User: Here are the target, the GrdX protein of Tepidibacter formicigenes, and a 72-residue minibinder.

Target: MSGQNSGINREGITLGYDFSIFLLDLYRKFKKITTIMRGKVILMKIITNNPLIRQELKDKFTIEYINCDYMGILIKCRDYIHKNYKLLTHPLSGSVKPNETPYKSIALGEGDSLDVEALMLIEKSIDTANKFNNNFKTPNWNEKILKDFQIIDYDLLNNAIQNVNFVR

Starting design: SETLDERAIRAFLELVRKLGGNLLRAYEEVDEILKIEDPEEQRRRLRAAGEKYRRIWKDDDEREIRRFIRDN

Folding the sequences together gives this model.
């Protein structure tokens, strides 16, 4: 017996066949669960201007990278809330002020109606960010500090989305 | 206090959160493949999808998926 191929006989054929059965099993469970949920499947989307988020999370989440400033991300978030998206993470961090960091990342979930509480929260967040920006400008950070802010934004987002379970 | 359906839904959402868009893309891809009328082409496409996701998902990802399938 080519012996050493016994667990992977006909390499591609064996692996492809076994994994396709596995994929079919997953599909059937997925379909069964979505039927039980009666269409309440929440698909997470992340909007961000942080290239580290795009780089590190593109294989795990739907990432919408936007070449804009911090305020631009908040405004885009508001636009999505008006399109019935749920706000899954807080738009502002208590740990990093809006005028200090150029980076912002927000997780959103598809929904079926306007979430008025999310709308009030994003409007208050925009007002707060405007107040900080009116008093201070974001410094011209060097590249090393910009990378540090990217890492901070990534850590904040990653921690926040770990707490996103069955909200409703 | 949590019902069996609620546990299954929570486990499913955790799996989606961990594996992200590739999990949902795999679901949509299989759904489309199953609509193919030619059995030989359907089987070929399903095998190709299997090889694709075997390369995408790491051992830990596969373990989580297998646990989800077993438990739900």

How does the binder sit on GrdX?

Model: The binder has four helices, but the modeling finds no reliable placement for it. Every structure and binding outcome here is a prediction from modeled complexes, not a measurement.

User: What do the binder mutations I9→V and R17→Q in helix 1, with N22→Q in helix 2, do?

Model: They are predicted to be neutral. This mutant also lacks a dependable pose, so there are no contacts to interpret, and the starting design stays.

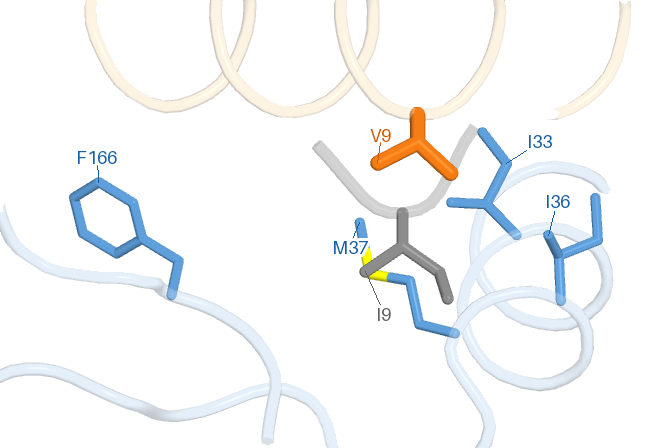
I9→V near target I33, I36 and M37, with the old side chain gray, the new one orange and target residues blue. Throughout, dashed lines are the polar contacts of just the one model drawn; only those that persist from model to model count as bonds in the text.

User: What about W57→F, in a binder loop?

Model: It makes no real difference in silico. With the smaller ring the placement remains uncertain, and the mutation is dropped.

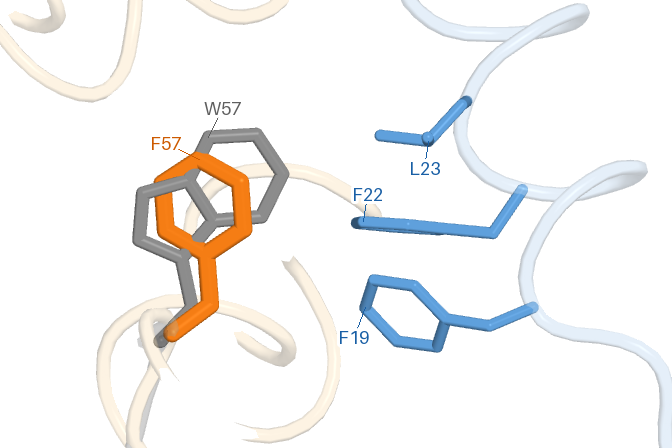
W57→F near target F19, F22 and L23, with the old binder laid onto the new pose.

User: And R10→H, L24→I and R47→K, across the first three helices?

Model: Predicted binding is about the same. These fairly mild swaps leave the binder unsettled, and none is kept.

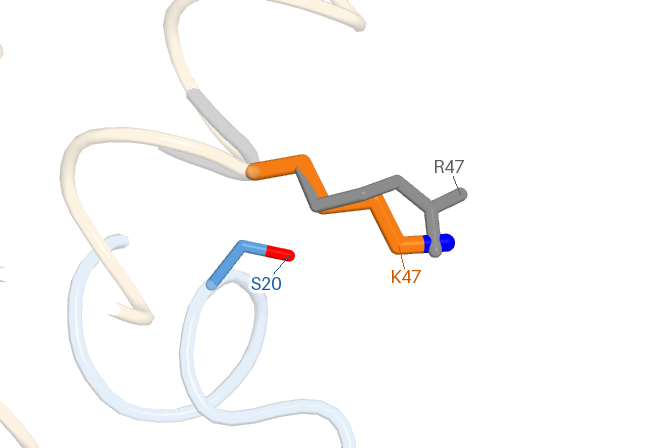
R47→K near target S20, with the old binder laid onto the new pose.

User: How do I9→T, L19→D and Y27→A fare?

Model: They are expected neither to help nor to hurt. Trimming hydrophobic side chains in helices 1 and 2 yields no defined interface, so the starting design remains.

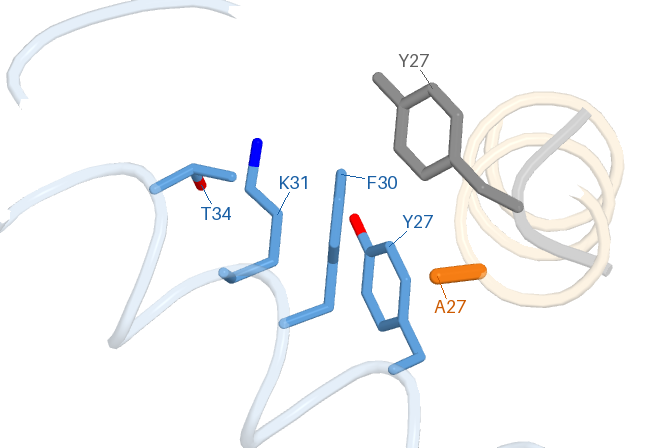
Y27→A near target Y27, F30, K31 and T34.

User: What happens with F12→M in helix 1, plus E28→F and E32→D in helix 2?

Model: This mutant outperforms the start in silico and becomes the best design so far. A definite pose appears. Binder M12 rests against target F30, I33 and T34, binder F28 lies across target L43, M44, K45 and Y85, and binder D32 hydrogen-bonds to that tyrosine. Replacing a charge with a ring plausibly suits this largely nonpolar patch, though no mutation can be credited alone.

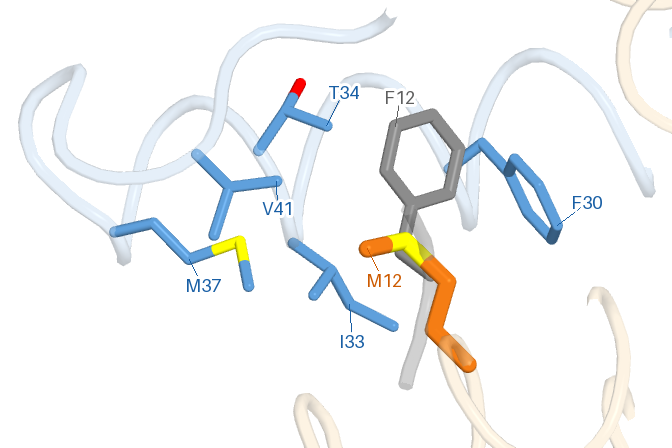
F12→M near target F30, I33 and T34.

User: What about A26→H in helix 2, with E62→G and F68→L in helix 4?

Model: The set is predicted to be damaging and is dropped. Binder A26 grazed target L23, E62 leaned on target F22, and F68 covered target L26, K29, F30 and I33. The pose now becomes uncertain, perhaps through crowding by histidine, a helix loosened by glycine or the missing ring.

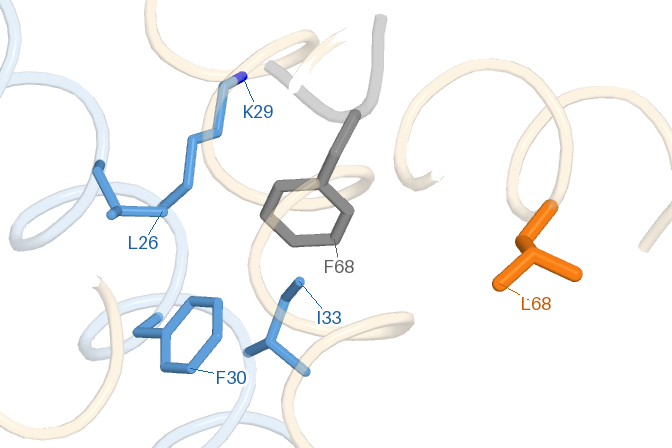
F68→L near target L26, K29, F30 and I33, with the mutant laid onto the earlier pose.

User: And L13→A in helix 1, with G21→A and D31→K in helix 2?

Model: Together they are expected to help greatly, giving a new best design so far. Binder D31 had a salt bridge to target K31 and a hydrogen bond to target Y27. The lysine instead lies along target Y27 and Y85, pairs with E110 and hydrogen-bonds to the G111 backbone. The alanines add light touches, A13 with target V167 and A21 with target K58, F61 and T62. These gains may jointly outweigh the like charge of target K31 nearby and binder R66's lost hydrogen bond to target Y17.

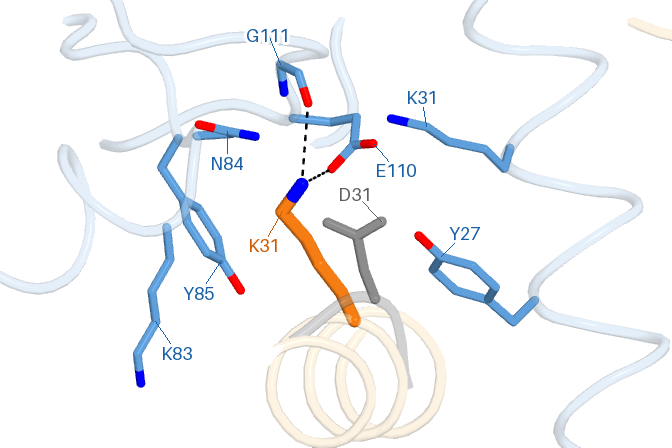
D31→K among target Y27, K31, Y85, E110 and G111.

User: What do A21→Y, L23→Y and L24→I do in helix 2?

Model: They underperform badly in silico and are discarded. Binder A21 brushed target K58, F61 and T62, L23 met target L26 and F30, and L24 met target F30 and L43. No reliable pose survives, possibly because the tyrosines are too bulky here.

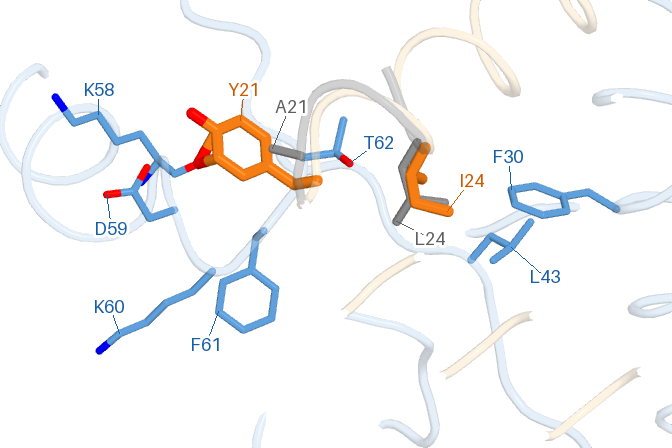
A21→Y and L24→I near target F30, L43, K58 and F61.

User: How about K31→W, with E62→W and I69→N in helix 4?

Model: This mutant is predicted to be very damaging and is not kept. Binder W31 still lies against target Y27 and Y85 but forms neither the E110 salt bridge nor the G111 hydrogen bond. W62 touches target F19 and F22, as glutamate did. N69 gives up target F22 and L26, while its backbone bonds to target K29. Other nonpolar contacts vanish too, and a new salt bridge from binder R47 to target D18 apparently cannot compensate.

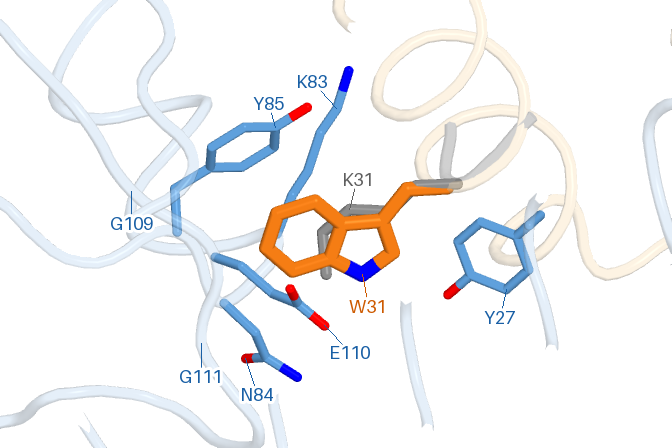
K31→W near target Y27, Y85, E110 and G111.

User: What does L23→I do alone?

Model: It is expected to hurt, so leucine stays. Isoleucine keeps target F30 but loses L26, and binder K31 loses its salt bridge to target E110. Branching near the backbone may shift how helix 2 sits in this design.

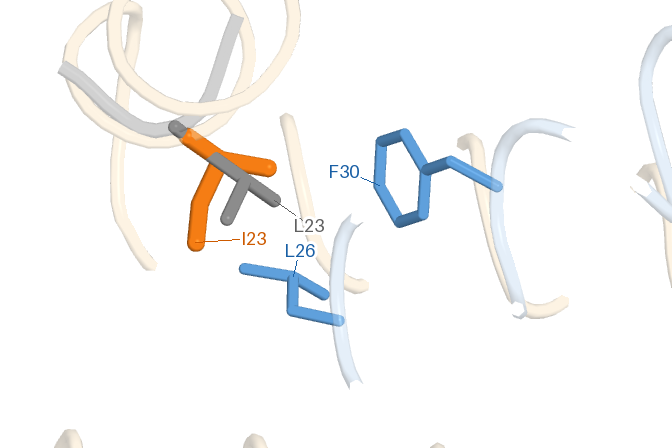
L23→I near target L26 and F30.

User: And A49→F in helix 3?

Model: It underperforms by a wide margin in silico and is dropped. Alanine just reached target L23, and with phenylalanine the placement becomes unreliable, suggesting there is no room for a ring.

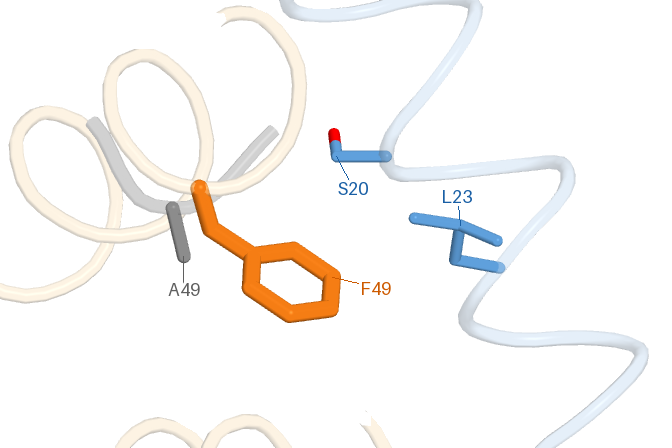
A49→F near target S20 and L23.

User: What about M12→V in helix 1?

Model: Valine is expected to hurt severely, so methionine stays. Methionine spanned target F30, I33, M37 and L43, while valine reaches only F30 and I33. Binder L15 also loses target F30, and binder K31 its bond to target G111. The site seems to need a long, flexible side chain.

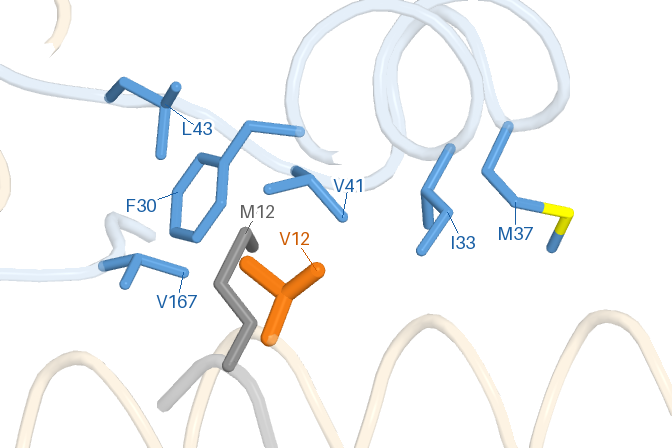
M12→V near target F30, I33, M37 and L43.

User: How do R25→M, D32→E and E62→N fare?

Model: They are predicted to be highly damaging and are discarded. Binder R25 skimmed target T62 and I63, D32 hydrogen-bonded to target Y85, and E62 lay against target F19 and F22. With no dependable pose left, the contacts cannot single out a cause.

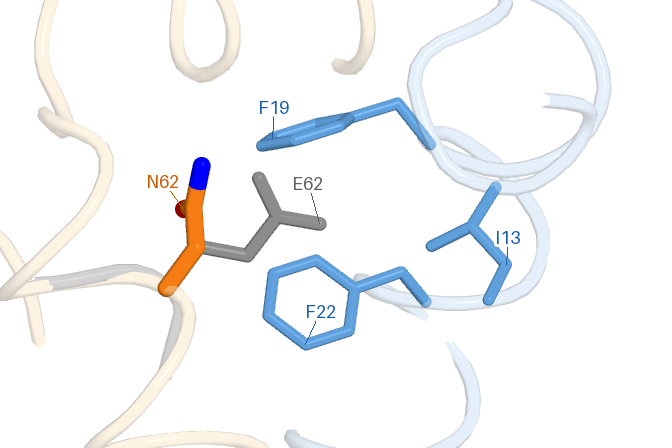
E62→N near target I13, F19 and F22, with the mutant laid onto the earlier pose.

User: What happens with A21→Y and F28→L, plus R54→N in helix 3?

Model: The mutant greatly underperforms in silico and is set aside. Binder F28 covered target L43, M44, K45, Y85 and E110, and R54 rested on target L15 and F19. Shorter replacements may cover less, and the pose is lost, as in the earlier mutant with A21→Y.

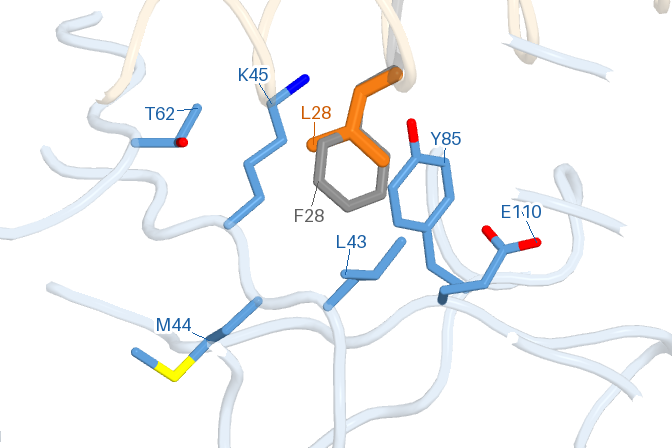
F28→L near target L43, M44, K45 and Y85, with the mutant laid onto the earlier pose.

User: And L24→Q in helix 2?

Model: It is predicted to be strongly advantageous and becomes the best design so far. Leucine touched target F30 and L43. Glutamine keeps L43 and hydrogen-bonds to the backbones of target M44 and K60, probably satisfying polar groups that leucine could not. Helix 1 also gains contact with target I42 through binder M12 and A13, although a few contacts go, including binder K31's bond to target G111.

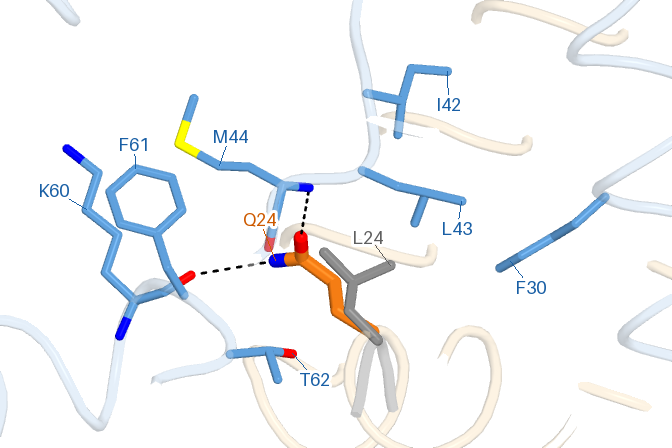
L24→Q near target F30, L43, M44 and K60.

User: What about L23→I with E40→A and W57→F?

Model: These are predicted to be tolerated, with no real gain, and are not kept. Binder I23 now retains both target L26 and F30, so its earlier cost seems to depend on context. Position 40, in helix 3, has no lasting target contact either way. F57 keeps target F19 but loses tryptophan's reach to F22 and L23.

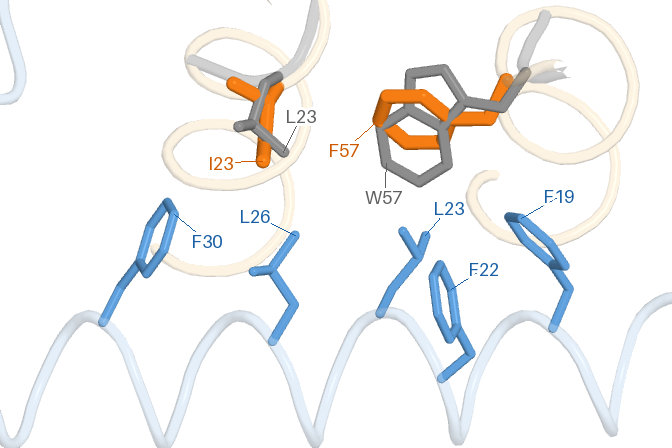
W57→F and L23→I near target F19, F22, L23, L26 and F30.

User: And R25→Y, Y27→N and V30→A in helix 2?

Model: They are expected to hurt badly and are dropped. Binder R25 touched target T62 and bonded to it through the backbone. Binder Y27 nestled among target Y27, F30 and L43 while hydrogen-bonding to E110, and V30 met target L23 and Y27. The pose becomes uncertain, plausibly because the middle of the interface is hollowed out.

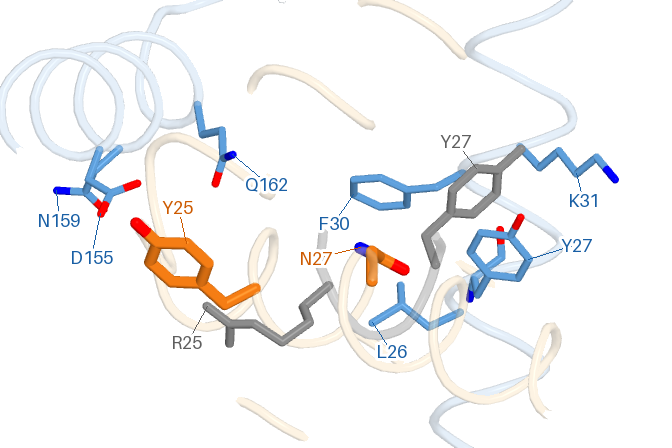
Y27→N and R25→Y, with target L26, Y27, F30 and K31 among the residues drawn.

User: Which design is best overall?

Model: The L24→Q mutant, which also carries F12→M, L13→A, G21→A, E28→F, D31→K and E32→D. It far outperforms the start in silico, with a confidently modeled interface.

Final design: SETLDERAIRAMAELVRKLGANLQRAYFEVKDILKIEDPEEQRRRLRAAGEKYRRIWKDDDEREIRRFIRDN

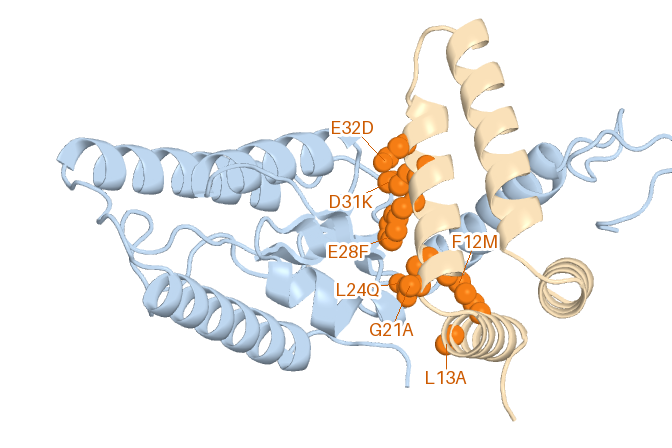
The final complex, with the target pale blue, the binder pale orange and side chains that differ from the start as orange spheres.

User: What does this target want from a binder?

Model: The predictions favor broad nonpolar coverage of the target helix bearing F19, F22, L23, L26, Y27, F30 and I33. Binder M12, L23, Y27, V30, Y53, W57, I65, F68 and I69 supply much of it, while aromatic F28 covers the target's L43 to K45 strand and Y85.

They also favor well-placed polar groups: binder Q24 for the target M44 and K60 backbones, K31 for target E110, and D32 for target K45 and Y85. The clearest evidence is for glutamine at binder position 24, a long side chain at 12 and a small one at 49, since each position was changed alone.

The predictions argue against a ring at binder 49, valine at 12 and, depending on context, isoleucine at 23. More tentatively, because these mutations came in groups, they disfavor bulk at 21, losing the positive charge at 31, and removing the rings at 27, 28 or 68.